Researcher: The target is a DUF116 domain-containing protein from Methanosarcinales, possibly just one domain of it.

Target sequence: MIVNITLLEGFVKALFKFIQIDDSIVDDVVIQLKNKISLENFKKIPFNKRAIFFPQCLRSTECPAKLSPEGIQCINCGGCEIGKAQKIAKDMGYMVFIVPGSSFIKRIVRKYKPNAILGVGCKPEIKGGLDMCHTFGLPGLGIVLNKDGCVSTVLDWDEFYFVISLST

Starting binder: SFAEIMKEILKKYPDGDDPEKAMKAAAALFVAALKKLLEELQSDDDDDDDDEKLEELFKELEEMVKIMKEFVKRMKRRKKRRKRRRR

Backbone model:
């Protein structure tokens, strides 16, 4: 079932490009399919073995936090929602990281060895991140940022808080 | 079914004068099928009926891709015949 979606994706995207039809629905379907497949395995992982990766673009434009080898170090200044979300998730047991890109994610996964990953990002970042989770053999979920693109990045925080609370 | 409707749309190609319009109509139907699949994937139910419905939708999507691939092949063969006749 899911193995064949990647074979169909290539042809469909090539065809849609040729006839100039928007192919974003293909990405939406692929992401949600991968989420559905990983969900039960993700729920089985204890909170303290799960990692959350926030994208740097979700930060306030005025964010004073500085980059370290382990990502951006939120100081909970109150300028965006990440500080509150980080505290709630860490109080539940999660590891939480704010990263500028996939190279940080790979390093962090090798160092901290989470058993499950929740990623937040734009569609290309989520597609890449879910593929990375598959390669690592880890259950991974992705939440795609707002429909307005990266200019005004907004997360559905109700969905985020619902997803991080899922367990068996 | 989506696949049956797509076959019907693309049957009219020999009678129509615009194969690109026919392919755009078929692609629009494929998008509608993808939107239905997305709705099923985002549903919060997870019983056996949903898995069966998802399997049927995947089979329809695969059939629709086969139909579109065959149509593209027919378009290429028709273009070759037109070039030969102009010589």
């Amino acid at each position: 079932m899911i193995v064949n979606i990647t074979l169909l994706e290539g042809f469909v995207k090539a065809l849609f490009k040729f006839i100039q039809i928007d192919d974003s629905i293909v990405d939406d379907v692929v992401i949600q399919l991968k989420n559905k497949i990983s969900l039960e395995n993700f729920k089985k992982i204890p909170f303290n073995k799960r990692a959350i990766f926030f994208p740097q673009c979700l930060r306030s434009t005025e964010c004073p936090a500085k980059l370290s080898p382990e990502g951006i170090q939120c100081i909970n200044c109150g300028g965006c929602e990440i500080g509150k979300a980080q505290k709630i998730a860490k109080d539940m047991g999660y590891m939480v990281f704010i990263v500028p890109g996939s190279s940080f994610i790979k390093r962090i996964v090798r160092k901290y060895k989470p058993n499950a990953i929740l990623g937040v990002g734009c569609k290309p970042e989520i597609k890449g991140g879910l593929d990375m989770c598959h390669t690592f053999g880890l259950p991974g979920l992705g939440i795609v940022l707002n429909k307005d693109g990266c200019v005004s990045t907004v997360l559905d925080w109700d969905e985020f808080y619902f997803v991080i609370s899922l367990s068996t | 079914s989506f696949a049956e409707i797509m076959k019907e749309i693309l049957k009219k190609y020999p009678d129509g004068d615009d194969p690109e319009k026919a392919m755009k109509a078929a692609a629009a139907l494929f998008v509608a099928a993808l939107k239905k699949l997305l709705e099923e994937l985002q549903s919060d139910d997870d019983d056996d009926d949903d898995d069966e419905k998802l399997e049927e939708l995947f089979k329809e999507l695969e059939e629709m891709v086969k139909i579109m691939k065959e149509f593209v092949k027919r378009m290429k063969r028709r273009k070759k015949r037109r070039k030969r006749r102009r010589r």

Modeller: Nothing here comes from an assay; all structures and effects on binding are a model's predictions.

Researcher: Would the binder mutant L38A bind better or worse than the starting design?

Modeller: Far worse, by prediction. L38, in the binder's second helix, lies against target D28, V29 and Q32. With alanine there is no reliable binding pose, probably because a methyl group cannot fill the space leucine occupied. The starting design remains the incumbent.

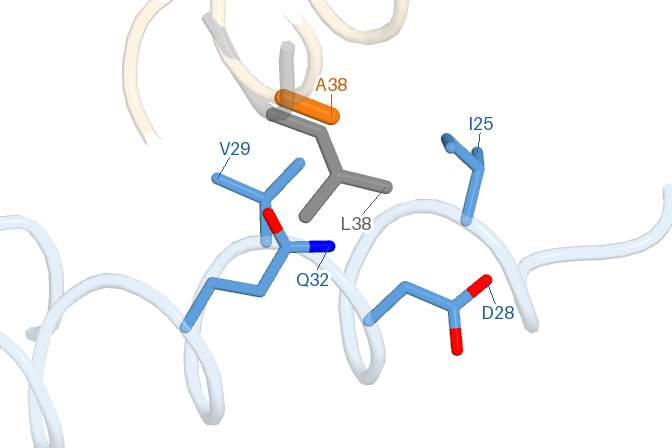
L38A beside target I25, D28, V29 and Q32, with the old side chain gray, the new one orange and target residues blue. Dashes in these pictures mark polar contacts in a single prediction; some don't hold up in repeat predictions, and the text doesn't count them.

Researcher: With L34I/F58W/E62W, would the binder hold on more firmly?

Modeller: No, much less firmly, the model suggests. Binder L34 touches target I25 and V29. In the third helix, F58 meets target M1 and L33, while E62 hydrogen-bonds to target N4 and touches L8. The mutant has no dependable pose. Two tryptophans may crowd the interface, and isoleucine branches differently from leucine, but the effects cannot be separated.

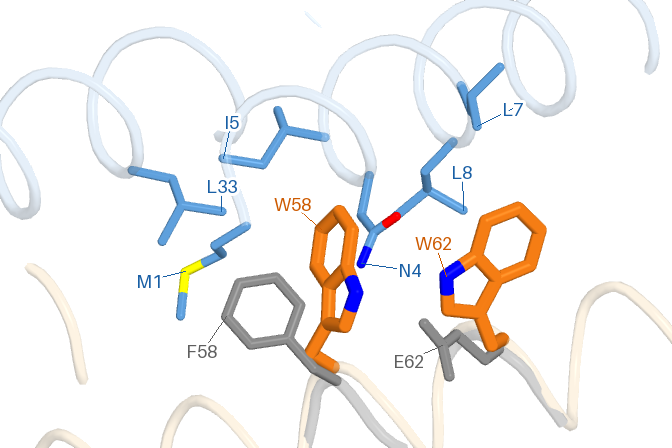
F58W and E62W with target M1, N4, I5, L7, L8 and L33.

Researcher: Tell me if K35M/L41N/E55K compromises binding.

Modeller: Yes, predicted binding is badly compromised. Binder K35 rests on target I25, L41 on Q32, L33 and K36, and E55 grazes M1. No clear pose survives. Putting polar asparagine in leucine's well-packed place is a plausible cause, though it is not tested alone.

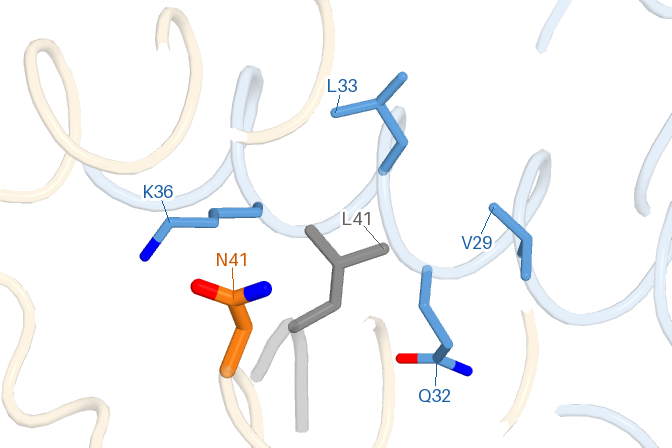
L41N, overlaid on the earlier design's pose, with target V29, Q32, L33 and K36.

Researcher: Would E20K outcompete the incumbent for the target?

Modeller: Plausibly not; they look evenly matched in the model. Binder E20, early in the second helix, has no lasting target contact. Lysine only brushes target F18, I19 and Q20, apparently too lightly to matter. We keep glutamate.

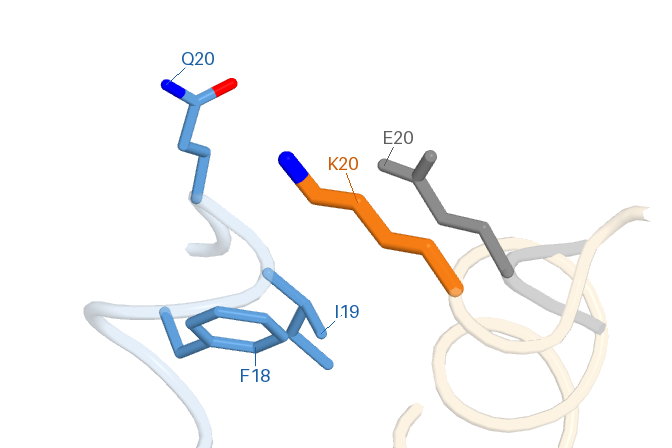
E20K near target F18, I19 and Q20.

Researcher: Would E40A bind better or worse?

Modeller: Neither; it is predicted to be about the same. Neither side chain at this second-helix position keeps contact with the target. Alanine removes a like charge near the binder's own D46, but with no evident benefit, so it is not kept.

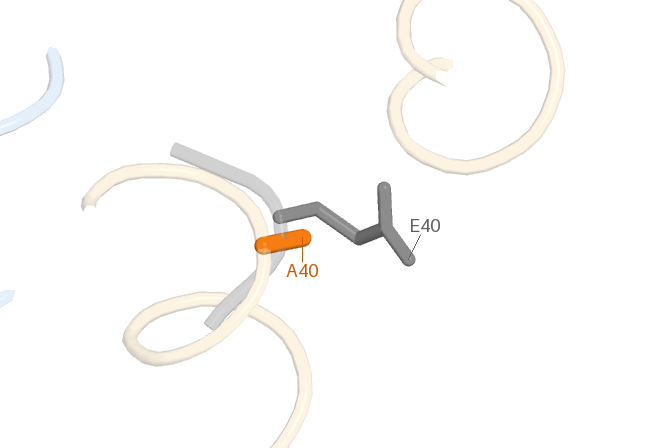
E40A, with no target residue near enough to draw.

Researcher: Would F58H give a firmer hold?

Modeller: No, a far weaker one is expected. Binder F58 packs against target M1 and L33, whereas histidine meets N4 and I5 instead. I infer that the smaller, more polar ring is a poor partner for those two greasy side chains.

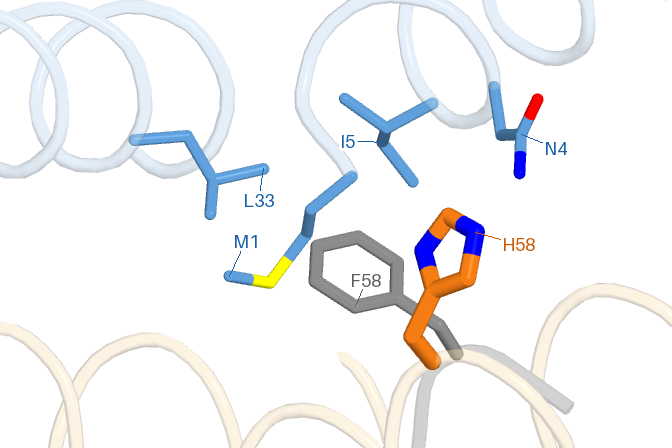
F58H among target M1, N4, I5 and L33.

Researcher: Does K24I/F58L compromise binding?

Modeller: It doesn't; it strengthens predicted binding, and this mutant becomes the incumbent. In the second helix, I24 keeps the lysine's contact with target I19, now with a wholly nonpolar side chain. L58 keeps target M1 but loses L33. Elsewhere, binder D51 gains a salt bridge to target K36, E62 packs against N4, and M23 leaves I19. Position 58 may need greasiness more than a ring, but neither mutation can take sole credit.

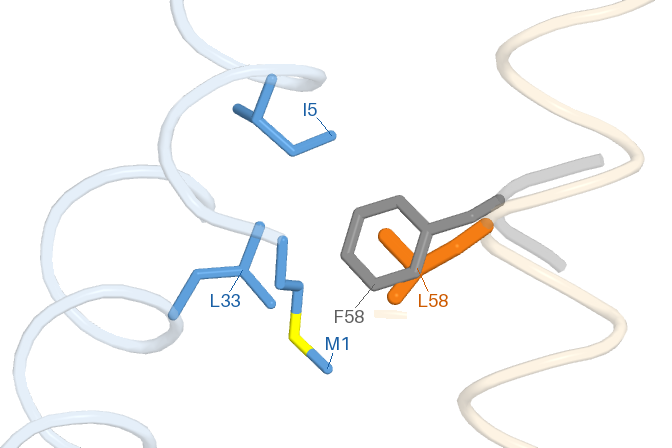
F58L with target M1, I5 and L33.

Researcher: Would V31L/M68L/K79L outcompete this incumbent?

Modeller: No, it is predicted to lose heavily. Binder V31, in the second helix, sits against target F16 and I25. In the third, M68 covers target F11 and L15, and K79 makes no regular contact. The mutant has no trustworthy pose. Leucine might be too bulky at 31 or too short at 68.

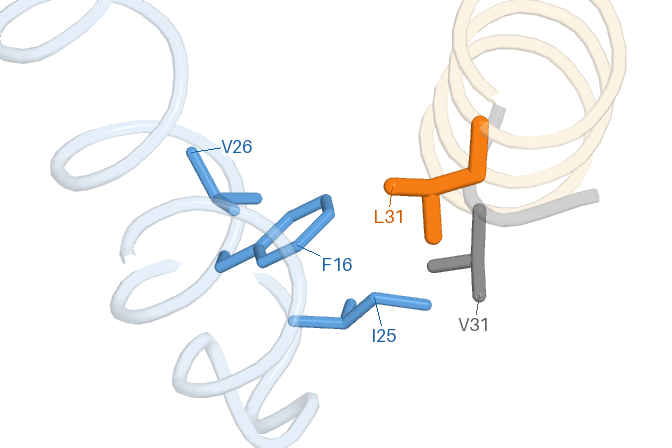
V31L next to target F16, I25 and V26.

Researcher: Is Q42L better or worse?

Modeller: Much worse, as modelled. Binder Q42, late in the second helix, only skims target Q32, yet leucine leaves the complex without a convincing pose. So slight a contact doesn't explain so large a loss.

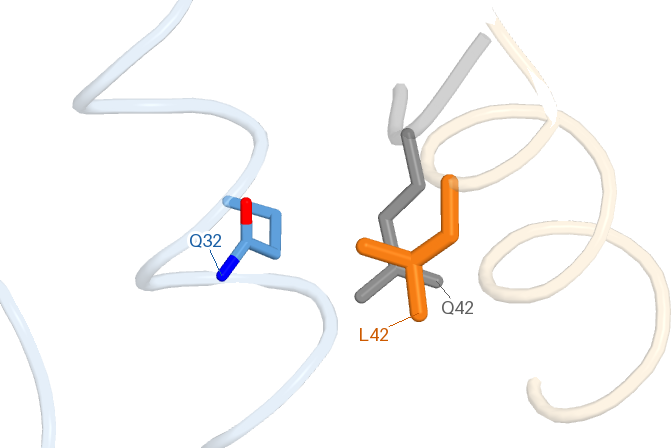
Q42L beside target Q32.

Researcher: Would A27G/V31L hold the target more firmly?

Modeller: No, far less firmly in the prediction. Binder A27 lightly touches target F16, I19 and I21, one helical turn from V31 and its contacts with F16 and I25. The model finds no settled pose. Glycine could loosen the helix. V31L now appears in two heavy losses, which makes it suspect, but it never appears alone.

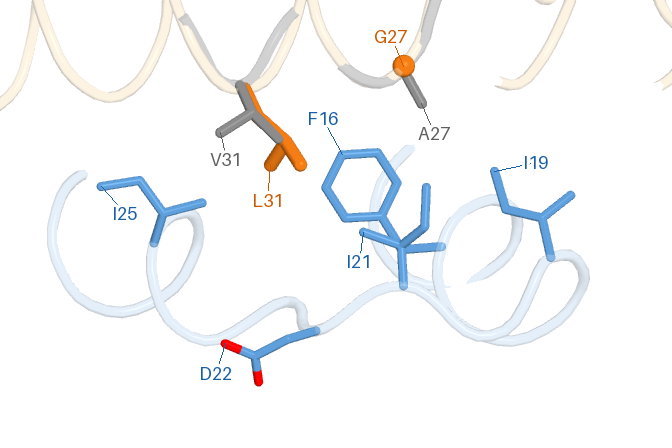
A27G and V31L, overlaid on the earlier design's pose, with target F16, I19, I21, D22 and I25.

Researcher: Tell me whether F2Y/P19F/E20K compromises binding.

Modeller: No, computed binding improves, and all three carry forward. Binder position 2, in the first helix, stays clear of the target. P19 and E20 had no stable contacts, but F19 now packs against target F18, and K20 against F18 and I19. Binder E55 gains target M1, E62 trades N4 for L7, and V31 loses I25. Since E20K alone made little difference earlier, the new aromatic pairing is an appealing explanation, though unproven.

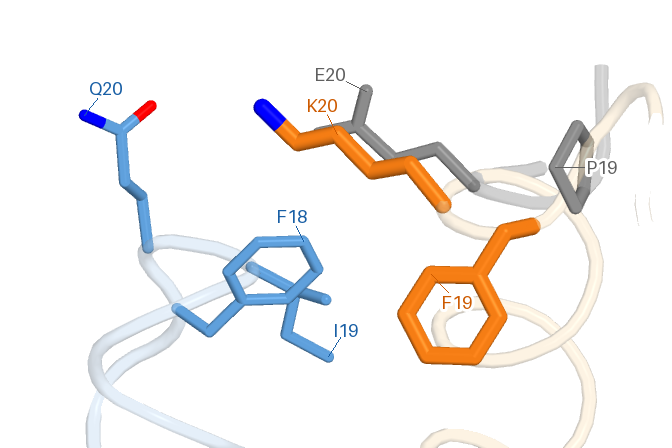
P19F and E20K with target F18, I19 and Q20.

Researcher: Would F19H/L37R/D51I outcompete the new incumbent?

Modeller: No, the model expects it to lose by a wide margin. Binder F19 meets target F18, L37 meets V29, and D51 forms the salt bridge to K36. The mutant makes two greasy contacts polar or charged and removes the bridging acid. Any of these could explain why it has no credible pose.

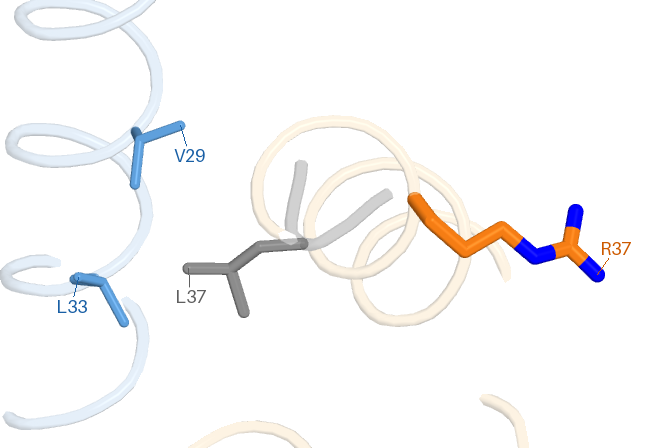
L37R, overlaid on the earlier design's pose, with target V29 and L33.

Researcher: Would E55P/K69F bind better or worse?

Modeller: Worse, by prediction. Both lie in the binder's third helix. Proline loses glutamate's contact with target M1, while phenylalanine touches target F11 just as lysine did. Binder V65 gains target L8, but E62 loses L7 and the D51 salt bridge goes. Proline may distort the helix, though the pair leaves that uncertain. The incumbent stays.

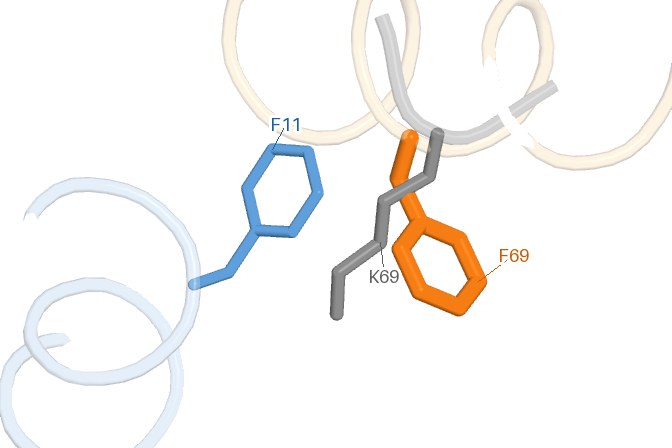
K69F against target F11.

Researcher: With M6L, would the binder hold on more firmly?

Modeller: Yes, more firmly in the model, so we keep it. Neither residue at this first-helix position has a sustained target contact. However, binder M23 gains target F18 and A27 gains L15 and F16, while K20 loses I19, K35 loses I25 and E62 loses L7. Leucine may adjust how the binder's helices sit together, an indirect effect I can only infer.

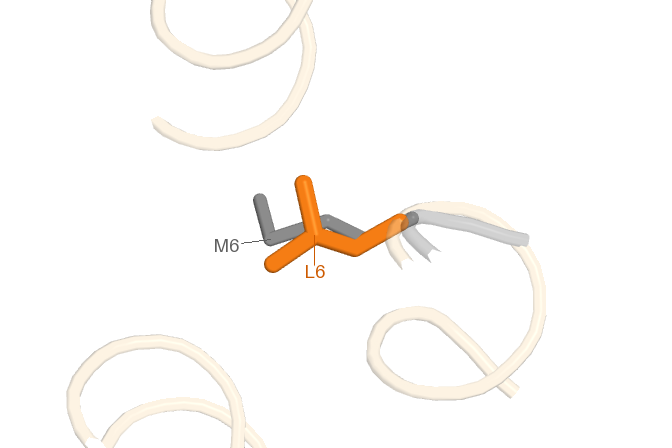
M6L, with no target residue within drawing range.

Researcher: Does A3L/K36E compromise binding?

Modeller: No, predicted binding is intact and about the same. Binder positions 3 and 36, in the first and second helices, stay off the target before and after. Binder V65 picks up target L8 without a clear gain, so the incumbent stands.

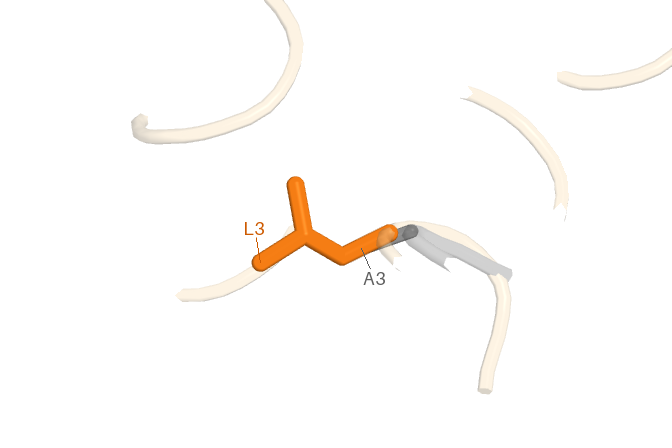
A3L, with no target residue close enough to show.

Researcher: Which design is best overall, and what does this target want?

Modeller: The best carries F2Y/M6L/P19F/E20K/K24I/F58L. It is predicted to bind far better than the start, with a confidently modelled interface.

Final binder: SYAEILKEILKKYPDGDDFKKAMIAAAALFVAALKKLLEELQSDDDDDDDDEKLEELLKELEEMVKIMKEFVKRMKRRKKRRKRRRR

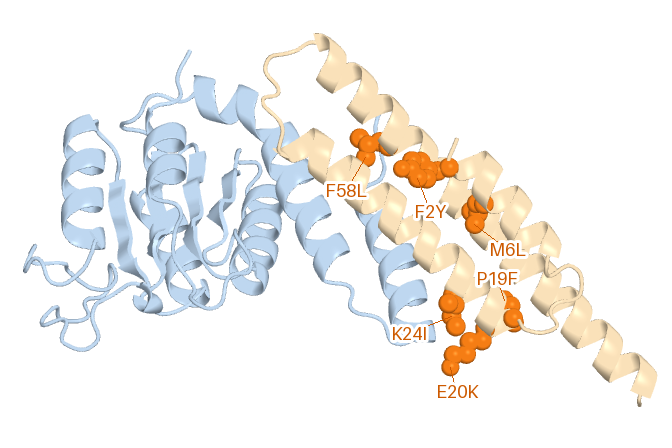
The final complex, with the target pale blue, the binder pale orange and side chains changed from the start as orange spheres.

Modeller: The predictions favor a mostly nonpolar face across two binder helices. In the second helix, F19, M23, I24, A27, F30 and V31 cover the target patch around L15, F16, F18 and I19. Leucines 34, 37, 38 and 41 follow the target from I25 to K36, with the clearest evidence for a full-sized side chain at 38. In the third helix, nonpolar L58 meets target V3 and L33, and L61 meets L8. Binder V65, M68 and K69 surround target F11, and acidic D51 pairs with target K36.

The predictions disfavor alanine at binder position 38, histidine at 58 and leucine at 42. More tentatively, because these come in combinations, they argue against polar replacements in the leucine row, extra bulk at 31, and glycine or proline within the contacting helices.